# Mutating a minibinder against a pyridoxamine 5'-phosphate oxidase domain protein

The starting design was an 88-residue helical minibinder, set against a bacterial pyridoxamine 5'-phosphate oxidase N-terminal domain-containing protein.

Target: MTEKMKEIMSYLQECNNFFLATVENDKPFVRPISVLCEHNDKLYFVSSNHKLVYNQIKANGNVEICGMNTHGSWIRINGKVVEDESREARIAIMDSDIDVISSVYSKEDDVMPAFYFESGTVRLCSAKGENKVIDL

Starting binder: HEPTAEERQRNAQGFLAEAVPVLQALLKDRSPASRAEALRQLLAAIRKYLGEEIYRKFKGASLRRAIRAVLTVAILAGIPIPFELYLQ

All structures and binding effects here are model predictions, not experimental findings.

The binder's fourth helix lay across the target, with Thr72, Ile75 and Leu76 against target residues 32–35 and 98–105. Binder Arg65 formed a salt bridge with target Asp99, Arg8 reached target residues 102–106, and Phe83 and Tyr86 met target Phe19, Asn17 and Pro32. Each candidate was made from the incumbent, the best design so far.

## Phe83 to His

The Phe83 to His variant was predicted to bind less strongly than the incumbent. In the fifth helix, Phe83 had rested against target Phe19, whereas histidine found no steady contact. Its smaller, more polar ring probably suits that hydrophobic neighbour less well.

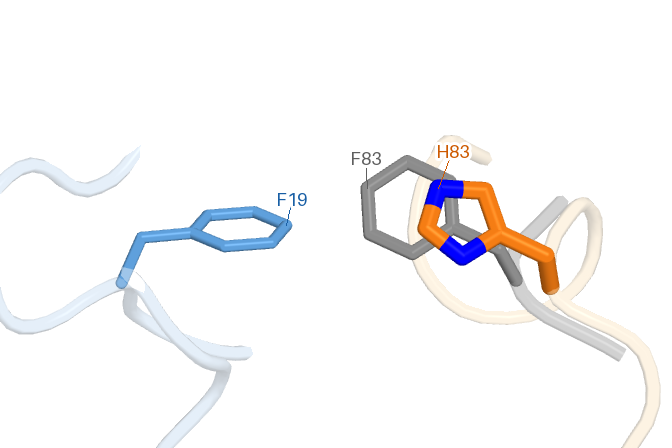
Phe83 to His beside target Phe19, with the old side chain gray, the new one orange and target residues blue. Here and below, any dashes link polar atoms that lie close in one sampled model; a bond that most other predictions lack is treated as absent in the text.

## Arg8 to Trp, Lys57 to Arg

With Arg8 to Trp and Lys57 to Arg, the modelled binder appeared to bind far less tightly. Arg8 had hydrogen-bonded to the backbone of target Ser102, and Lys57 had touched target Asp99. No reliable pose emerged. Replacing a flexible, charged chain with a bulky ring is the more drastic mutation, but neither was tested alone.

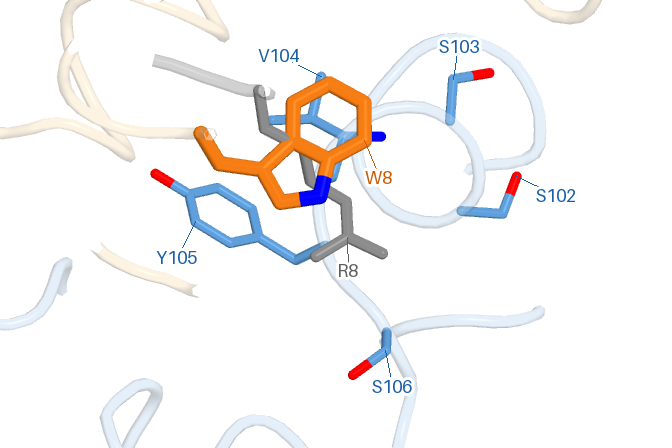
Arg8 to Trp beside target residues Ser102 to Ser106.

## Arg8 to Tyr, Leu76 to Phe

Arg8 to Tyr with Leu76 to Phe greatly reduced predicted affinity. Leu76 had nestled among target Val35, Ile101, Val104 and Tyr105, where a rigid ring may not fit. The model could not place this candidate confidently, and losing Arg8 could also be responsible.

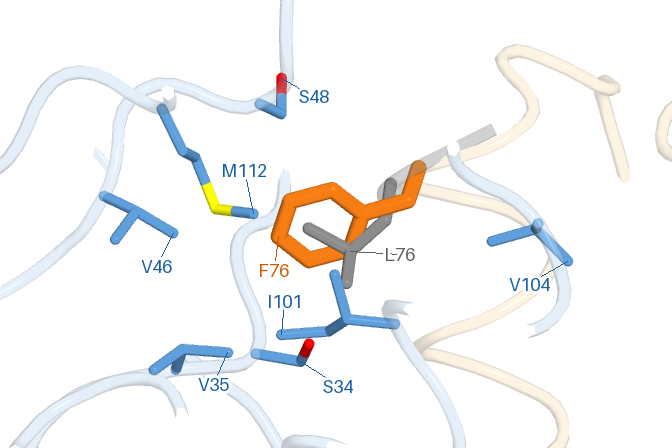
Leu76 to Phe among target Val35, Ile101 and Val104.

## Ile54 to Val, Tyr86 to Phe

The candidate carrying Ile54 to Val and Tyr86 to Phe was computed to bind less strongly. The shorter Val54 only grazed target Ser103, which isoleucine had leaned against. Phe86 stayed against target Asn17 and Pro32 and added a backbone hydrogen bond, but binder Leu76 lost target Val35. Looser packing is a plausible cause.

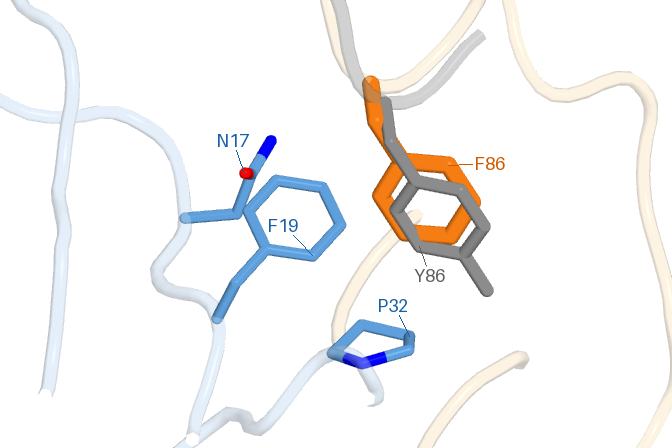
Tyr86 to Phe beside target Asn17, Phe19 and Pro32.

## Ile75 to Val, Phe83 to His

With Ile75 to Val and Phe83 to His, the binder was expected to hold less tightly. Val75 kept target Pro32 and Ile33 but no longer reached Ser34, and His83 again missed target Phe19. Backbone hydrogen bonds shifted elsewhere too. Since histidine alone had been unfavorable, valine's share is unclear.

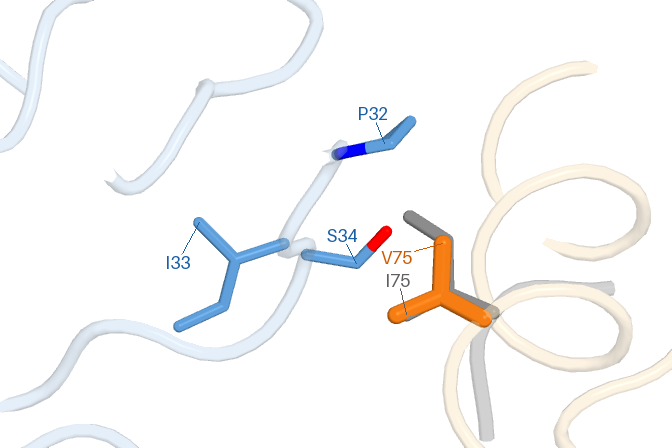
Ile75 to Val beside target Pro32, Ile33 and Ser34.

## Leu76 to Ile, Leu87 to Tyr

Leu76 to Ile with Leu87 to Tyr sharply lowered computed affinity, leaving no trustworthy pose. Isoleucine branches closer to the backbone than leucine, which might spoil the fit between target Val35 and Val104. The effect of tyrosine, replacing a leucine that just brushed target Phe19, cannot be separated out.

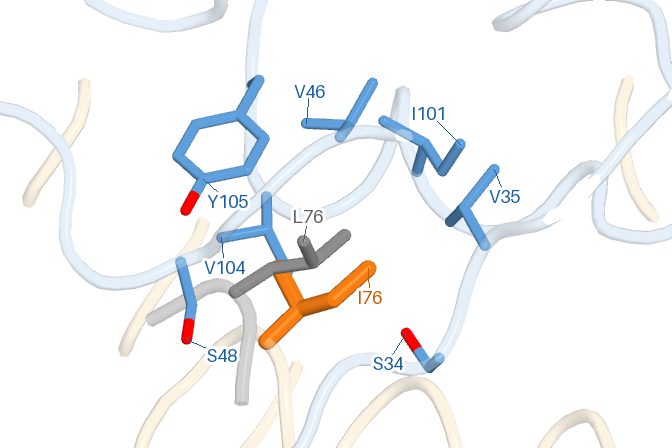
Leu76 to Ile among target Val35, Ile101, Val104 and Tyr105.

## Ile75 to Val, Leu87 to Glu

The Ile75 to Val and Leu87 to Glu variant was predicted to bind more weakly than the incumbent. Its placement was uncertain, so contacts offer no explanation. Both trimming position 75 and putting a charge near target Phe19 could be costly.

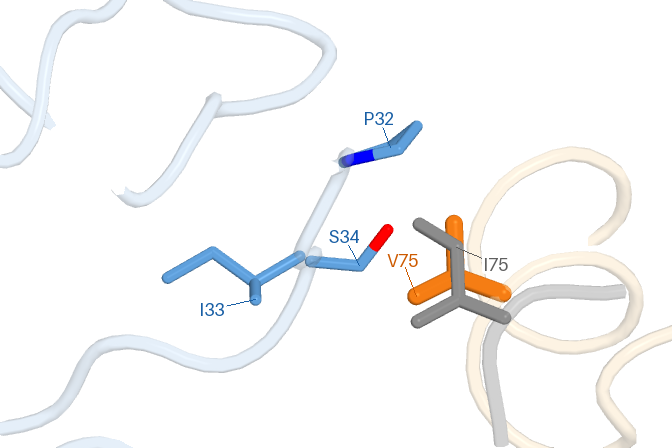
Ile75 to Val against target Pro32, Ile33 and Ser34.

## Gly78 to Asp

With Gly78 to Asp, the modelled binder appeared to bind more tightly, and it became the incumbent. This loop glycine, just past the fourth helix, had no steady partner. Aspartate lightly touched target His50, whose ring can donate a hydrogen bond to a carboxylate. Binder Arg8 also gained a hydrogen bond to the backbone of target Val104, so the benefit may be partly indirect.

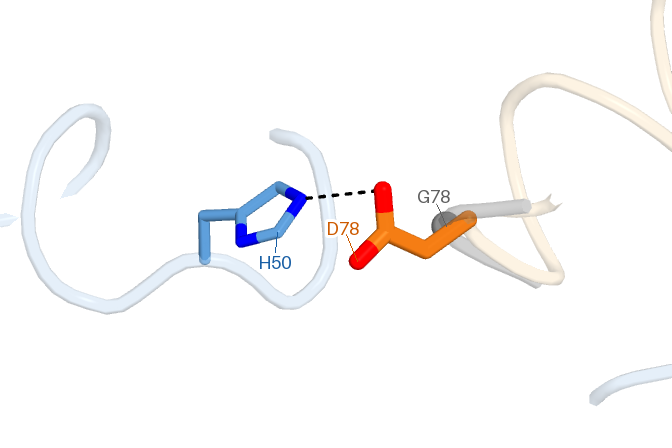
Gly78 to Asp beside target His50.

## Ala77 to Leu, Gln88 to Val

Ala77 to Leu with Gln88 to Val reduced predicted affinity. Position 88 remained in faint contact with target Asn16 and Thr70. Leu77 met target Val104 as alanine had, but binder Leu76 lost that residue and Arg8 lost target Ser106. The larger side chain may have displaced its neighbours.

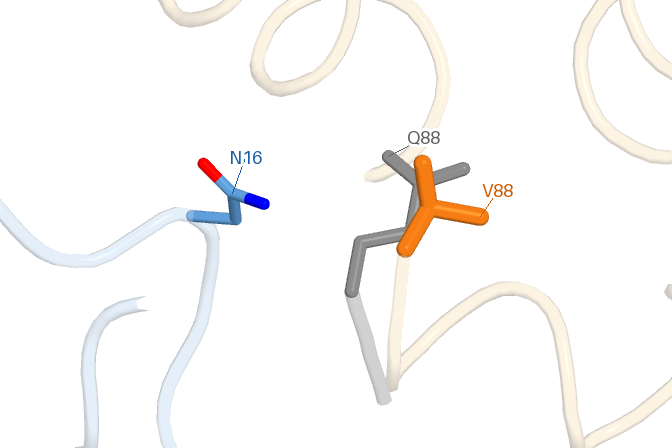
Gln88 to Val near target Asn16.

## Arg64 to Gln, Arg68 to Lys

The candidate with Arg64 to Gln and Arg68 to Lys was computed to bind more strongly, and both mutations were carried forward. These fourth-helix residues kept their hydrogen bonds to the target backbone, at Glu14 and Cys15 respectively. Gln64 added one to target Asn16, while Lys68 gave up contact with target Ile98. The new amide pairing may have helped, though neither mutation was isolated.

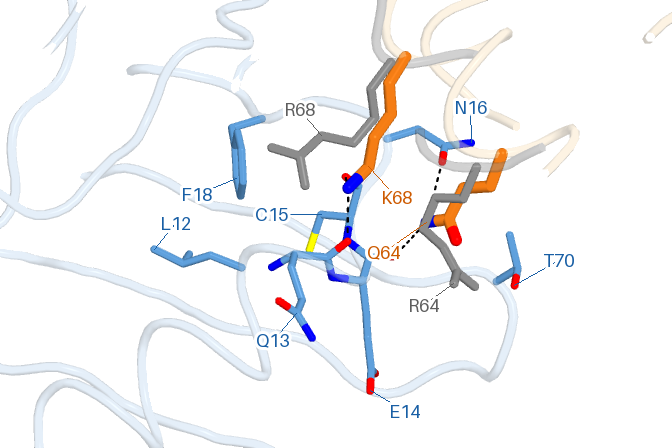
Arg64 to Gln and Arg68 to Lys beside target Glu14, Cys15 and Asn16.

## Phe83 to Val

With Phe83 to Val, the binder was expected to hold far less tightly. The incumbent's ring touched target Phe19 and Pro32, and valine held neither. Binder Leu76 and Ala77 also lost hydrophobic contacts. Alongside the histidine result, this suggests that the position needs both size and nonpolar character.

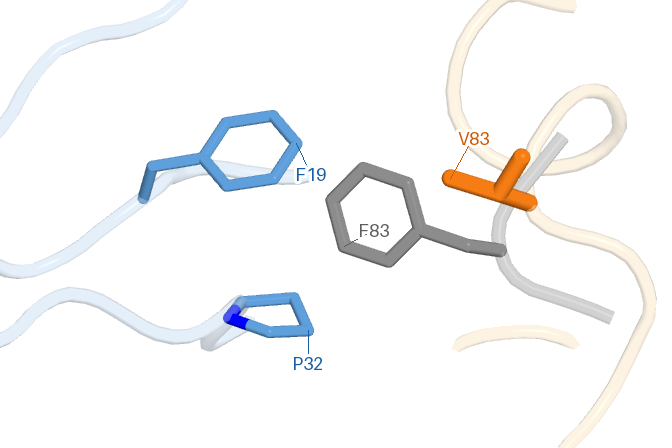
Phe83 to Val beside target Phe19 and Pro32.

## Ile54 to Tyr

Ile54 to Tyr left predicted affinity about the same, and the incumbent stayed. From the third helix, tyrosine kept target Ser103, reached Val100, and hydrogen-bonded to Ser102 and the Ser103 backbone. However, binder Leu50 lost target Ser103 and Phe58 lost target Asp99, perhaps cancelling the gains.

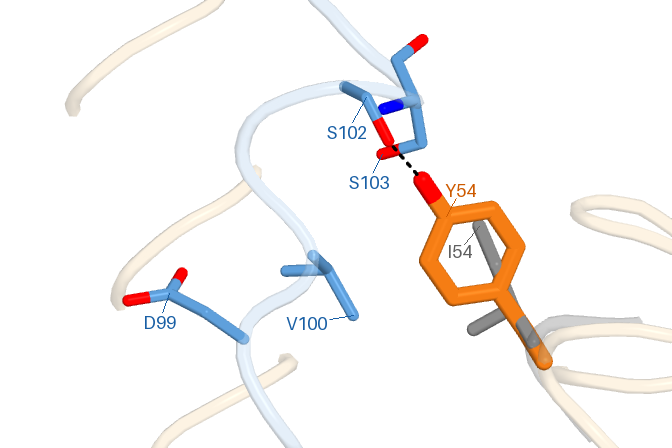
Ile54 to Tyr beside target Asp99, Val100, Ser102 and Ser103.

## Leu50 to Phe, Ile75 to Val

The Leu50 to Phe and Ile75 to Val variant was predicted to bind much less strongly. Phe50 touched target Ser103 just as leucine had, Val75 again fell short of target Ser34, and binder Ala77 lost target Val104. Every candidate with Val75 fared poorly, but each carried another mutation.

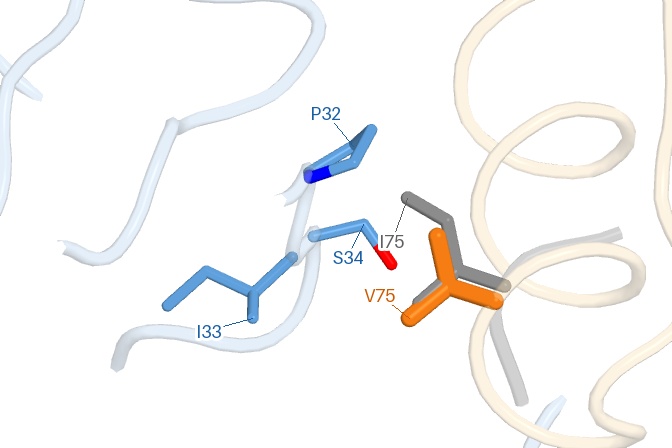
Ile75 to Val next to target Pro32, Ile33 and Ser34.

## Lys68 to Ile

With Lys68 to Ile, the modelled binder appeared to bind far less tightly. Isoleucine still touched target Asn16, but its side chain cannot donate lysine's hydrogen bond to the target Cys15 backbone. Binder Gln64 also lost its bond to target Glu14. This site apparently wants a long hydrogen-bond donor.

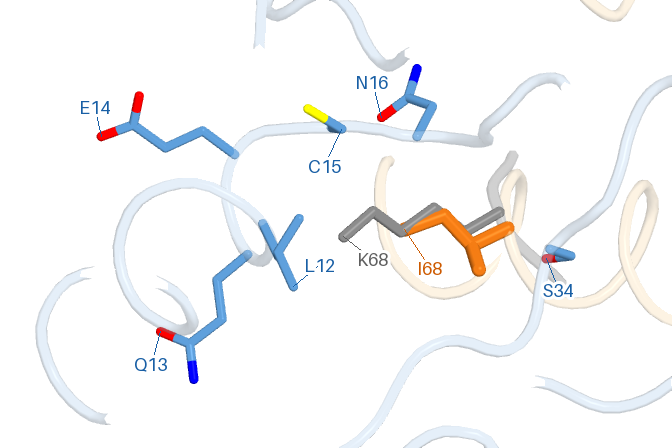
Lys68 to Ile beside target Glu14, Cys15 and Asn16.

## Leu87 to Phe, Gln88 to Met

Leu87 to Phe with Gln88 to Met enhanced computed affinity, giving a new incumbent. Phe87 settled against target Phe19, which leucine had only skimmed, while Met88 stayed marginal near target Asn16 and Thr70. Aromatic packing is the likelier explanation, although the mutations came together.

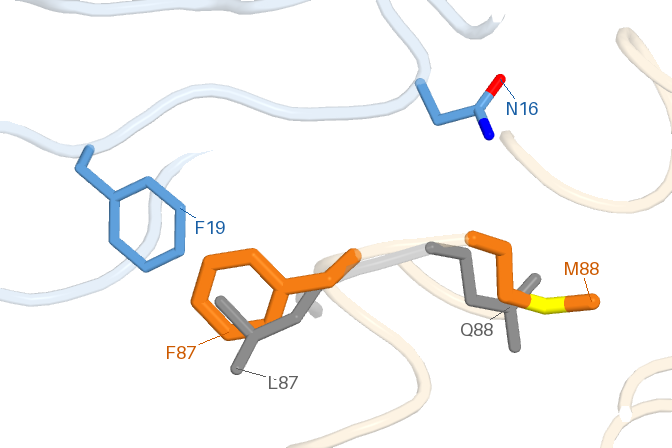
Leu87 to Phe and Gln88 to Met near target Phe19 and Asn16.

## Tyr86 to His, Phe87 to Lys

The candidate with Tyr86 to His and Phe87 to Lys was predicted to bind far more weakly. The original rings had covered target Asn17, Pro32 and Phe19, and their more polar replacements probably suit this patch poorly. Without a dependable pose, that remains an inference.

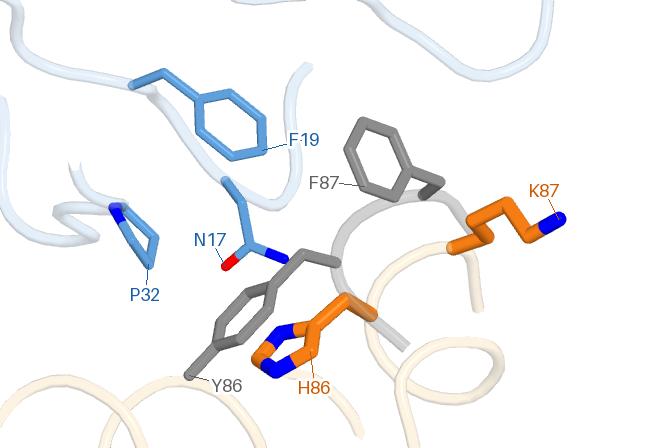
Tyr86 to His and Phe87 to Lys beside target Asn17, Phe19 and Pro32.

## The final design

The best design combined Arg64 to Gln, Arg68 to Lys, Gly78 to Asp, Leu87 to Phe and Gln88 to Met. It was predicted to bind far better than the start, with a confidently modelled interface. Here binder Asp78 hydrogen-bonded to target His50, and Arg8 formed a salt bridge with target Asp110.

Final binder: HEPTAEERQRNAQGFLAEAVPVLQALLKDRSPASRAEALRQLLAAIRKYLGEEIYRKFKGASLQRAIKAVLTVAILADIPIPFELYFM

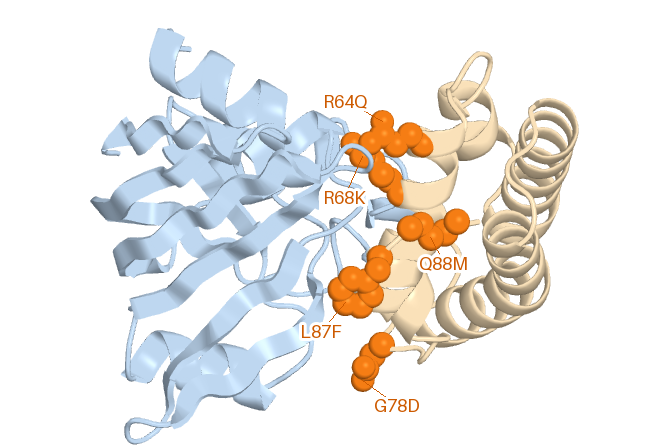
The final complex, with the target pale blue, the binder pale orange and side chains that differ from the start as orange spheres.

## What this target wants

The predictions favored a closely fitted fourth helix, with binder Ile75 along target residues 32–34, Leu76 between target Val35 and Val104, and a small Ala77. They also favored aromatic rings at binder positions 83, 86 and 87, covering target Phe19, Pro32 and Asn17.

Around these, the preferred side chains were polar: binder Gln64 and Lys68 bonding to target residues 13–16, Asp78 facing target His50, and Arg8 reaching target Val104 and Asp110. Binder Thr72 and Arg65, paired with target Ser34 and Asp99, were never varied, and position 54 tolerated tyrosine.

The clearest things to avoid were a smaller or more polar residue at binder position 83 and a nonpolar one at 68. Rings at 8, substitutes for Leu76, valine at 75 and charges at 87 also looked unfavorable, though only paired mutations support those warnings.